Designing a nanobody against a lipocalin-like domain

The target is a lipocalin-like domain-containing protein from Flavobacteriaceae.

Target sequence: MKTIKLINILLVVLFTFSCSSDDHCSDSSLPTTLDLLTSGTWYLESVSYDIITACEKETSIDFMADGSAIIKGTDESLDGCVLLEVVNTTYTLVGSTININLIDDNLLGVITYDASLQTLILTENGGGLITFDKIQG

Starting nanobody, numbered sequentially along the chain: QVQLQESGGGLVQAGGSLRLSCAASGNTSSISYMGWYRQAPGKEREFVAGIRGGSTIYADSVKGRFTISRDNAKNTVYLQMNSLKPEDTAVYYCAARRSVFLGKYWGQGTQVTVSS

Modelled complex:
Amino acid sequence: MKTIKLINILLVVLFTFSCSSDDHCSDSSLPTTLDLLTSGTWYLESVSYDIITACEKETSIDFMADGSAIIKGTDESLDGCVLLEVVNTTYTLVGSTININLIDDNLLGVITYDASLQTLILTENGGGLITFDKIQG
Amino acid sequence: QVQLQESGGGLVQAGGSLRLSCAASGNTSSISYMGWYRQAPGKEREFVAGIRGGSTIYADSVKGRFTISRDNAKNTVYLQMNSLKPEDTAVYYCAARRSVFLGKYWGQGTQVTVSS
């Protein structure tokens, strides 16, 4: 069937034209690192160089597009797990490199995202890993 | 505010021992984690050991040689460093925190030099 083969070849060629190498740059639907950071509240999951309790995993950060951030730190008290502090601070983002201002320190590293686990991973310059997810606790 | 003061650094021969101390002062009631970090010349600051409550954690490079401990009555954390190697030569910094994201208070550091 000549016409069926020509149609199939034409569809493959049109599909390859649609997938031309340069049109990926124009797909604004792909999330940027900023889109991921600002996509809602991120909860602390683990720190490779620290001892994190179940209560501290309720600790959260909200990143705003204007470069501001809100950190809500939780820890154990006599009344169970409580919100100890709310800190309004700032961050900068250049490509995937983030710098979050902290009290008397900063958190500097590269953000990566695992879409299958919905996990944000900060790799610090010294090799430390800080992991966040969307699950409180 | 929290202030941290390290002491106990110095020069020691390889295979020797040192004990570092870090005394915390100021508003220490909210401090749950304390730790030791080090920075060798031309390198980034790296984690050494941390303590929270009765739990401890160590960098792989120091496990079995270093021991972190804490005296809650004195608000002081210690680092017992045994079997020291030249690669342990660094400025050792004490750190304390309330939360991972709220940053750490840092001491000014104490020099440890291990001669071969």
């Amino acid at each position: 069937m000549k016409t069926i083969k020509l149609i199939n070849i034409l569809l493959v060629v049109l599909f390859t034209f649609s997938c031309s190498s340069d049109d990926h740059c124009s797909d604004s639907s792909l999330p940027t690192t900023l889109d991921l950071l600002t996509s809602g509240t991120w909860y602390l999951e683990s720190v490779s160089y620290d001892i994190i309790t179940a209560c501290e995993k309720e600790t959260s950060i909200d990143f705003m597009a204007d470069g501001s951030a809100i950190i809500k730190g939780t820890d154990e008290s006599l009344d169970g797990c409580v919100l100890l502090e709310v800190v309004n601070t700032t961050y900068t983002l250049v490509g995937s490199t983030i710098n979050i201002n902290l009290i008397d320190d900063n958190l500097l590293g590269v953000i990566t995202y695992d879409a299958s686990l919905q996990t944000l991973i900060l790799t610090e310059n010294g090799g430390g890993l800080i992991t966040f997810d969307k699950i409180q606790g | 505010q929290v202030q941290l003061q390290e002491s106990g650094g110095g020069l020691v021969q390889a295979g020797g021992s040192l004990r570092l101390s870090c005394a915390a002062s100021g508003n220490t009631s909210s401090i749950s984690y304390m730790g030791w970090y080090r920075q060798a010349p031309g390198k980034e600051r790296e984690f050494v050991a941390g303590i929270r409550g009765g739990s401890t954690i160590y960098a792989d490079s120091v496990k079995g040689r270093f021991t972190i401990s804490r005296d809650n009555a004195k608000n002081t954390v210690y680092l017992q460093m045994n079997s020291l190697k030249p690669e342990d030569t660094a400025v050792y910094y004490c750190a304390a925190r309330r939360s991972v994201f709220l940053g750490k208070y840092w001491g000014q550091g104490t020099q440890v030099t291990v001669s071969s």

All structures and binding outcomes here are computed predictions, not measurements.

The first variant changes R to K at position 97, in the nanobody's CDR3, and predicted affinity is lower than for the starting baseline. R97 lies against the target's D50 and forms salt bridges with both D50 and E56. Lysine keeps the charge but lacks arginine's broad guanidinium group, which may matter in this setting. The variant has no reliable docked model, so its contacts are unknown.

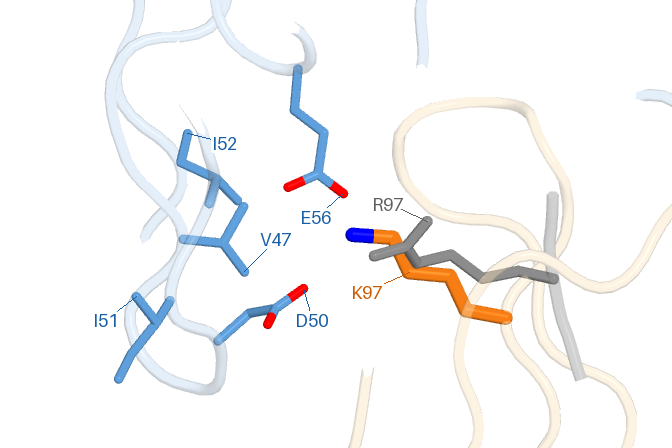
R to K at position 97 near target D50 and E56, with the old side chain gray, the new one orange and target residues blue. Throughout, dashed lines are the polar contacts of just the one model drawn; the discussion ignores those that don't recur across predictions.

With Y to R at position 33, in CDR1, the modelled interface improves greatly. The tyrosine only rests against target D50, whereas the arginine forms salt bridges with D50 and E56. A positive side chain plausibly suits this acidic patch much better than a neutral ring. Nearby, the binder's R97 gives up its bridge to E56, and its I57 gains contact with target Y49. This variant becomes the baseline.

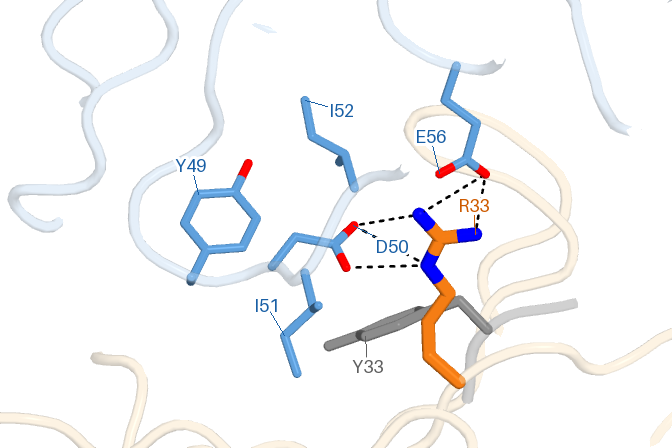
Y to R at position 33, with target D50, I51 and E56.

Combining I to V at position 57, F to D at 101 and L to G at 102 is predicted to be severely damaging. In the baseline, binder I57 touches target Y49 and I51, F101 sits among target L44, L107, I130 and F132, and binder L102 meets the target's E85 and its own L102. No dependable pose emerges. Putting a charge among hydrophobic residues is a likely problem, but all three mutations remove nonpolar surface and cannot be separated.

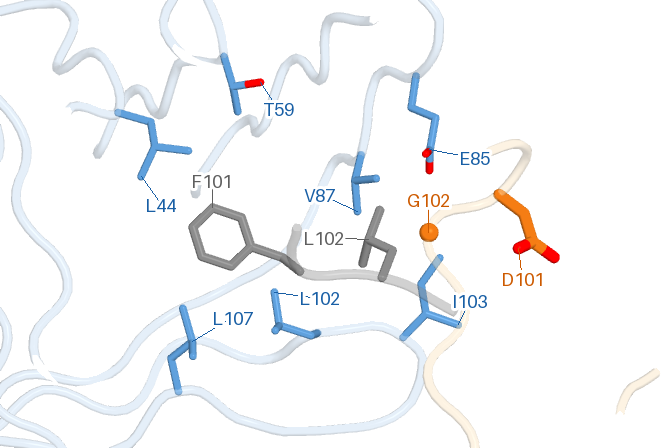
F to D at 101 and L to G at 102, overlaid on the baseline pose near target L44, E85 and L107.

L to T at position 102 alone is predicted to be deleterious. The threonine stays against target E85 and hydrogen bonds to it, but loses the leucine's contact with target L102. In this background, the polar gain apparently does not repay the lost hydrophobic contact.

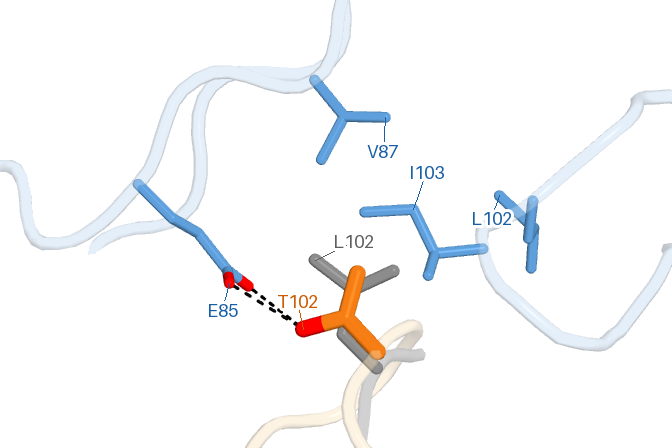
L to T at position 102, beside target E85, V87 and L102.

Predicted affinity is lower for V to I at position 100, in CDR3. The valine touches target L44, I52 and E56. Isoleucine keeps L44 and I52, loses E56, and reaches V47 and D50. The contacts give no clear cause, though the extra bulk may fit poorly next to the charged patch.

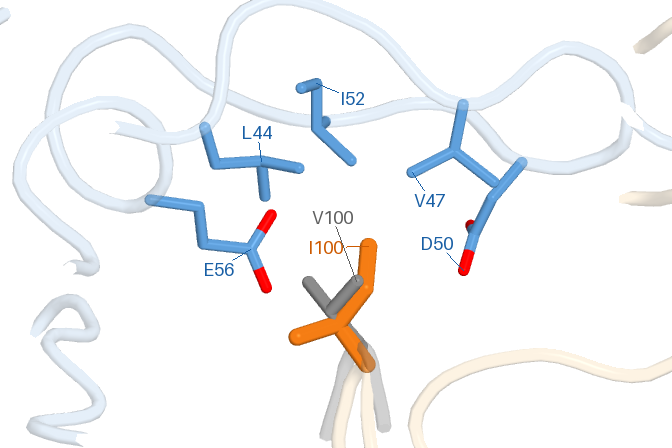
V to I at position 100, among target L44, V47, D50 and I52.

When the mutation is R to M at position 97, the modelled interface deteriorates sharply. Methionine is long and flexible but uncharged, so it cannot reproduce the baseline's salt bridge to target D50. The model settles on no trustworthy pose, which is consistent with a need for positive charge here.

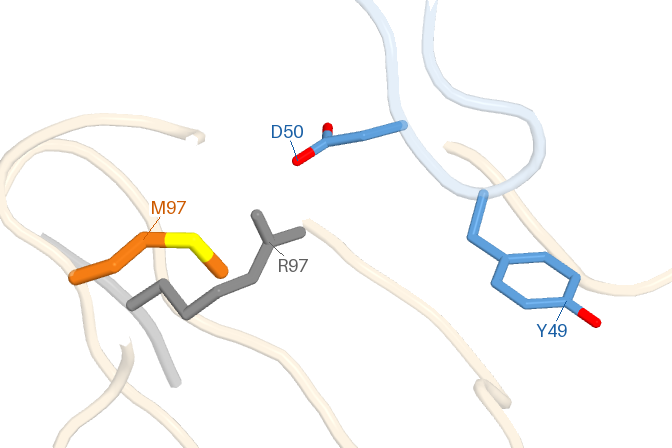
R to M at position 97, next to target Y49 and D50.

Another variant carries I to F at position 57, V to I at 100 and L to G at 102, and its predicted affinity is much lower. It enlarges the side chains facing target Y49 and I51 and target L44 and I52, while removing the one facing E85. Its placement is too uncertain to read contacts from. The isoleucine at 100 is already unfavorable alone, but each mutation's share is unknown.

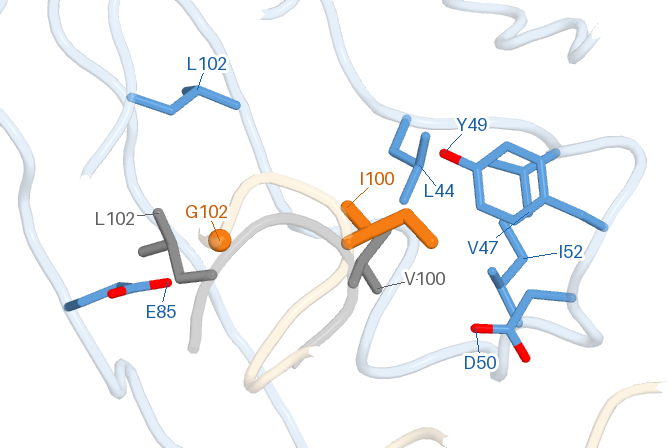
V to I at 100 and L to G at 102, with target L44, I52, E85 and L102.

G to V at position 50, I to L at 57 and R to K at 97 are together predicted to be advantageous. In CDR2, valine contacts target I51 where glycine had no steady partner, and leucine keeps Y49 and I51 while adding D50. K97 preserves the salt bridge to target D50, and binder R33 takes over from R52 in hydrogen bonding to the target's I51 backbone.

Fuller packing around this target loop is a reasonable explanation, although no mutation can be credited individually. The lysine that is unfavorable in the starting sequence is accommodated here, perhaps because R33 now covers E56. All three mutations carry forward as the new baseline.

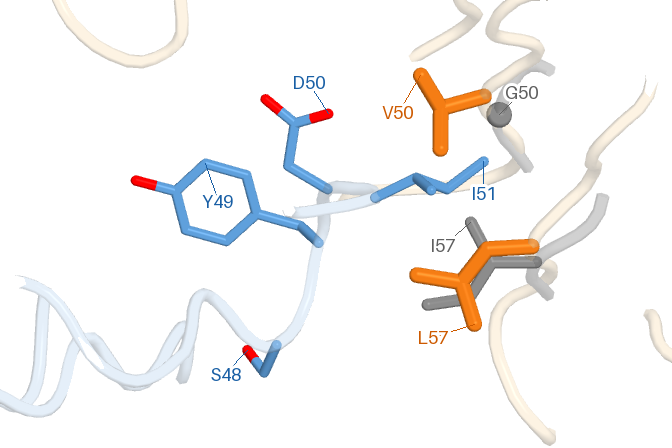
I to L at 57 and G to V at 50, against target Y49, D50 and I51.

The modelled interface deteriorates with R to D at position 98, L to R at 102 and G to H at 103. The binder's D98 loses the salt bridge to target E85 and only grazes D75, another acid. R102 supplies a replacement bridge to E85 but gives up target L102, while H103 bonds to target D104, as the glycine backbone did. Binder R33 and F101 also lose some contacts. Relocating the salt bridge apparently does not offset the combined losses.

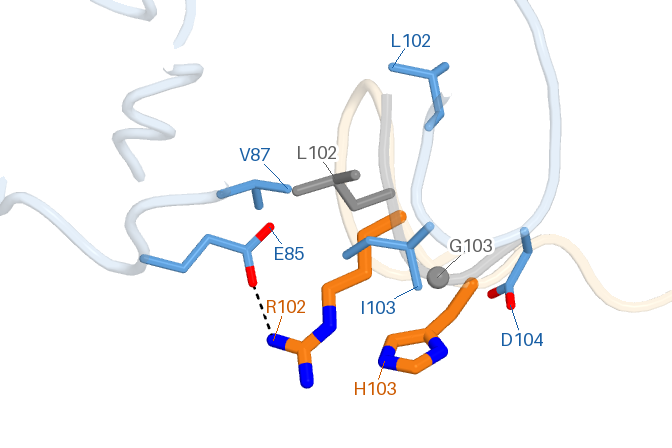
L to R at 102 and G to H at 103, near target E85, L102 and D104.

A variant with F to Y at position 101, L to V at 102 and K to D at 104 is predicted to be neutral. The pose shifts, and the tyrosine leaves the phenylalanine's hydrophobic site for target I71, G73, E85, V87 and I103, forming a backbone hydrogen bond with I103. Binder V102 also moves to I103. Position 104 loses its salt bridge to target D105, and the binder's R52 and K97 lose theirs to D75 and D50. This looks like a different arrangement of similar quality, and the baseline stays.

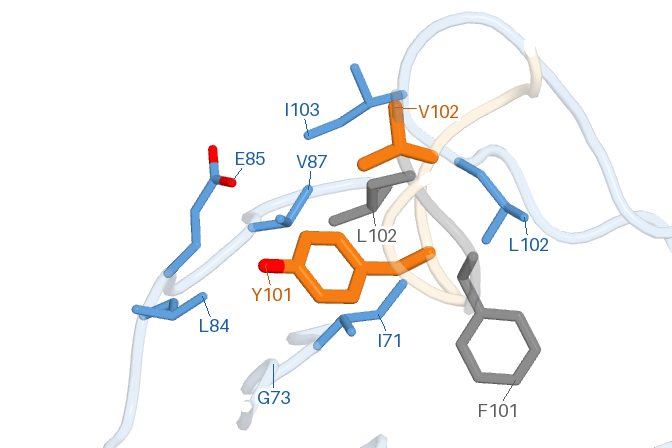
F to Y at 101 and L to V at 102, with target I71, E85, V87 and I103.

L to T at position 102, now on the current baseline, is predicted to be tolerated. Threonine again trades contact with target L102 for a hydrogen bond to E85. This time the binder's K104 also gains a backbone hydrogen bond to target D104, which may help even the balance. The cost of this mutation seems to depend on its background, and it is not kept.

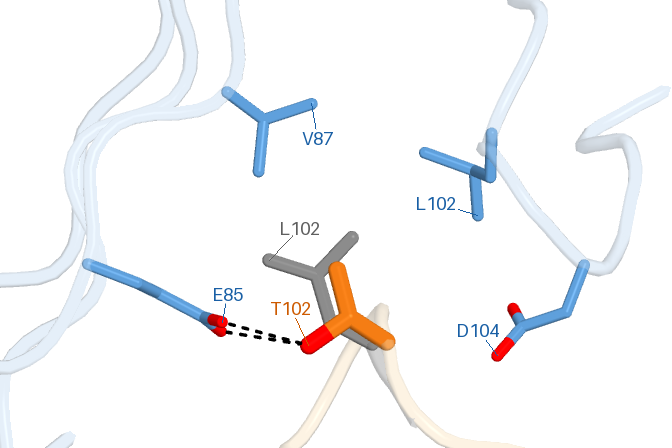
L to T at position 102, with target E85, L102 and D104.

Changing V to G at position 50, L to I at 57 and L to F at 102 is predicted to be strongly deleterious. The first two reverse the CDR2 changes around target Y49, D50 and I51, and the third puts a bulky ring where leucine meets target E85 and L102. No credible complex is obtained. K97 may depend on the CDR2 packing, or the ring may fit badly, and this variant cannot distinguish the two.

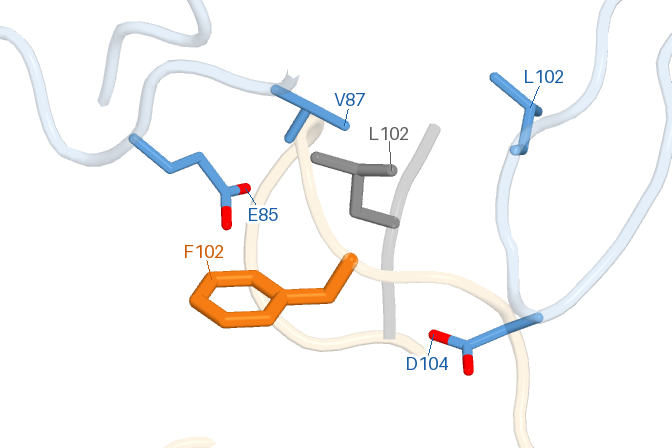
L to F at position 102, superimposed on the baseline pose near target E85, V87 and L102.

Predicted affinity is essentially unchanged by S to G at position 99. This CDR3 serine only brushes target E85, and glycine has no lasting contact. Binder R52 regains its hydrogen bond to the target's I51 backbone, while binder L102 loses target L102. The serine side chain seems to contribute little, and the baseline is retained.

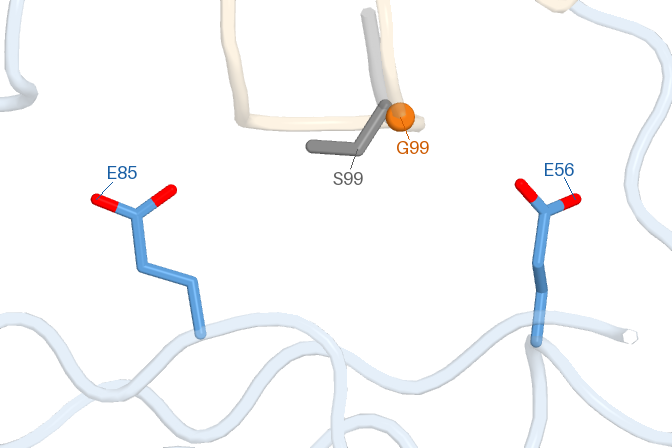
S to G at position 99, near target E56 and E85.

K to D at position 97, V to L at 100 and F to L at 101 prove highly damaging in the prediction. The salt bridge to target D50 is replaced by two negative charges close together. L100 exchanges target I52 for V47 and D50, and L101 keeps T59 and F132 and adds I71, but loses L44, L102, L107 and I130. Repulsion is the natural suspect, given the result with methionine at 97, though the other mutations may contribute.

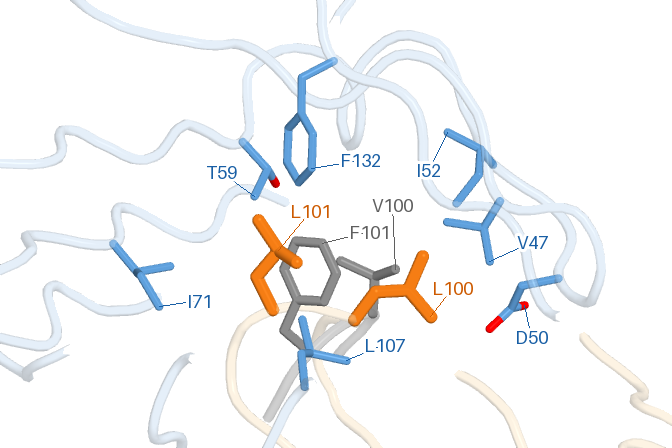
F to L at 101 and V to L at 100, with target V47, D50, T59, I71 and F132.

On its own, F to L at position 101 is predicted to be neutral. Phenylalanine contacts target L44, T59, L102, L107, I130 and F132, whereas leucine makes only glancing contact with T59 and L102. The contacts do not explain why so much packing can go at no apparent cost. The result does suggest that the previous variant's large drop involves positions 97 or 100. F101 stays in the baseline.

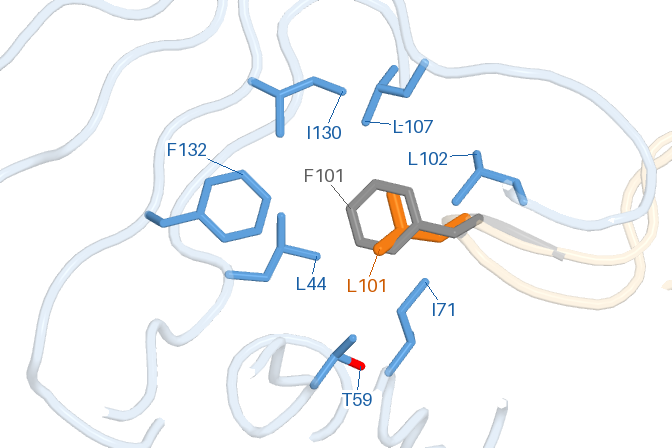
F to L at position 101, surrounded by target L44, T59, L102, L107 and F132.

For T to I at position 28, in CDR1, the modelled interface is about as good as before. Neither side chain makes steady contact with the target, so there is little for added hydrophobicity to act on. Small contact changes at the binder's R33 and R52 bring no net benefit, and the mutation is not adopted.

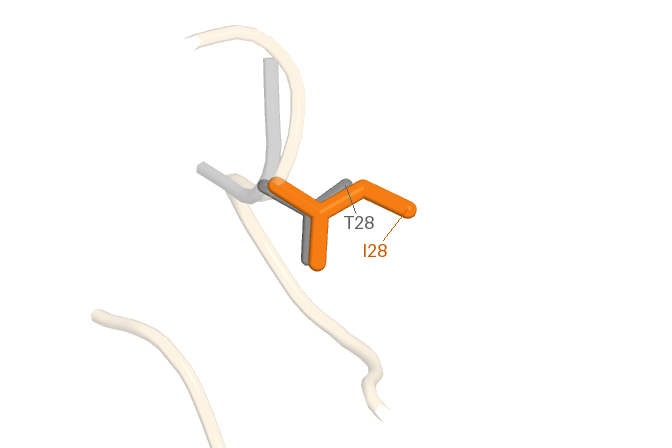
T to I at position 28, with no target residue close enough to draw.

V to G at position 100 lowers predicted affinity. Glycine makes a backbone hydrogen bond to target E56 but loses the valine's packing against L44 and I52. Further along CDR3, F101 loses target I130 and G103 loses its bond to target D104, despite new contacts from binder Y37 and L102. Since isoleucine is also unfavorable, valine's size may be a good match for this spot.

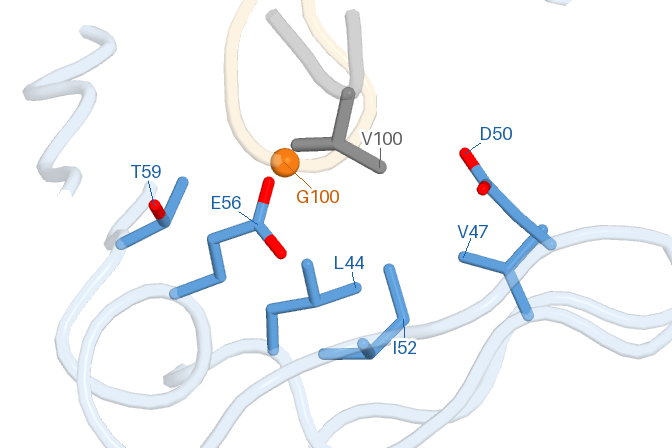
V to G at position 100, with target L44, I52 and E56.

The best design overall carries Y to R at position 33, G to V at 50, I to L at 57 and R to K at 97. Its interface is modelled with confidence, and its predicted affinity is much higher than at the start.

Final sequence: QVQLQESGGGLVQAGGSLRLSCAASGNTSSISRMGWYRQAPGKEREFVAVIRGGSTLYADSVKGRFTISRDNAKNTVYLQMNSLKPEDTAVYYCAAKRSVFLGKYWGQGTQVTVSS

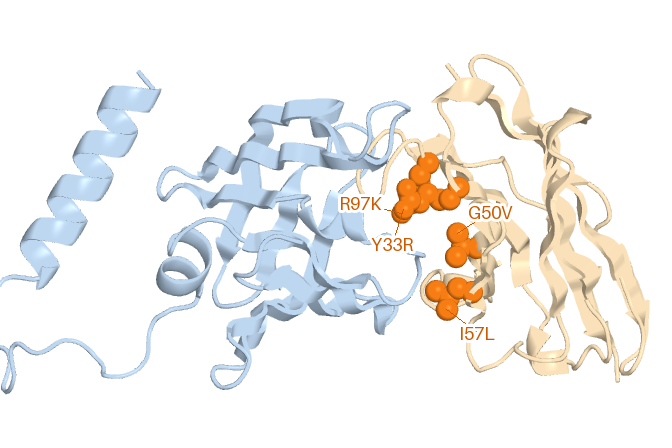
The final complex, with the target pale blue, the binder pale orange and side chains that differ from the start as orange spheres.

The predictions chiefly favor positive charge facing the target's acidic residues. Arginine at binder position 33, bridging D50 and E56, is the clearest single gain. Position 97 favors a basic side chain toward D50, with lysine working alongside R33, V50 and L57. The binder's R52 pairs with E56 and D75, R98 with E85, and K104 with D105, although these are not tested individually.

Around those charges, the models favor well-fitted hydrophobic side chains: binder F47, V50 and L57 against the target's Y49 to I51 loop, and valine at 100 against L44 and I52. Phenylalanine at 101 and leucine at 102 occupy the neighboring surface, but leucine at 101 and threonine at 102 are each tolerated in the final background. The changes tried at 28 and 99 make little difference.

The predictions argue against a neutral or acidic residue at 97 and against enlarging or removing the valine side chain at 100. Aspartate at 98 or 101 and glycine or phenylalanine at 102 also warrant caution, though they appear only in combinations that lower predicted affinity.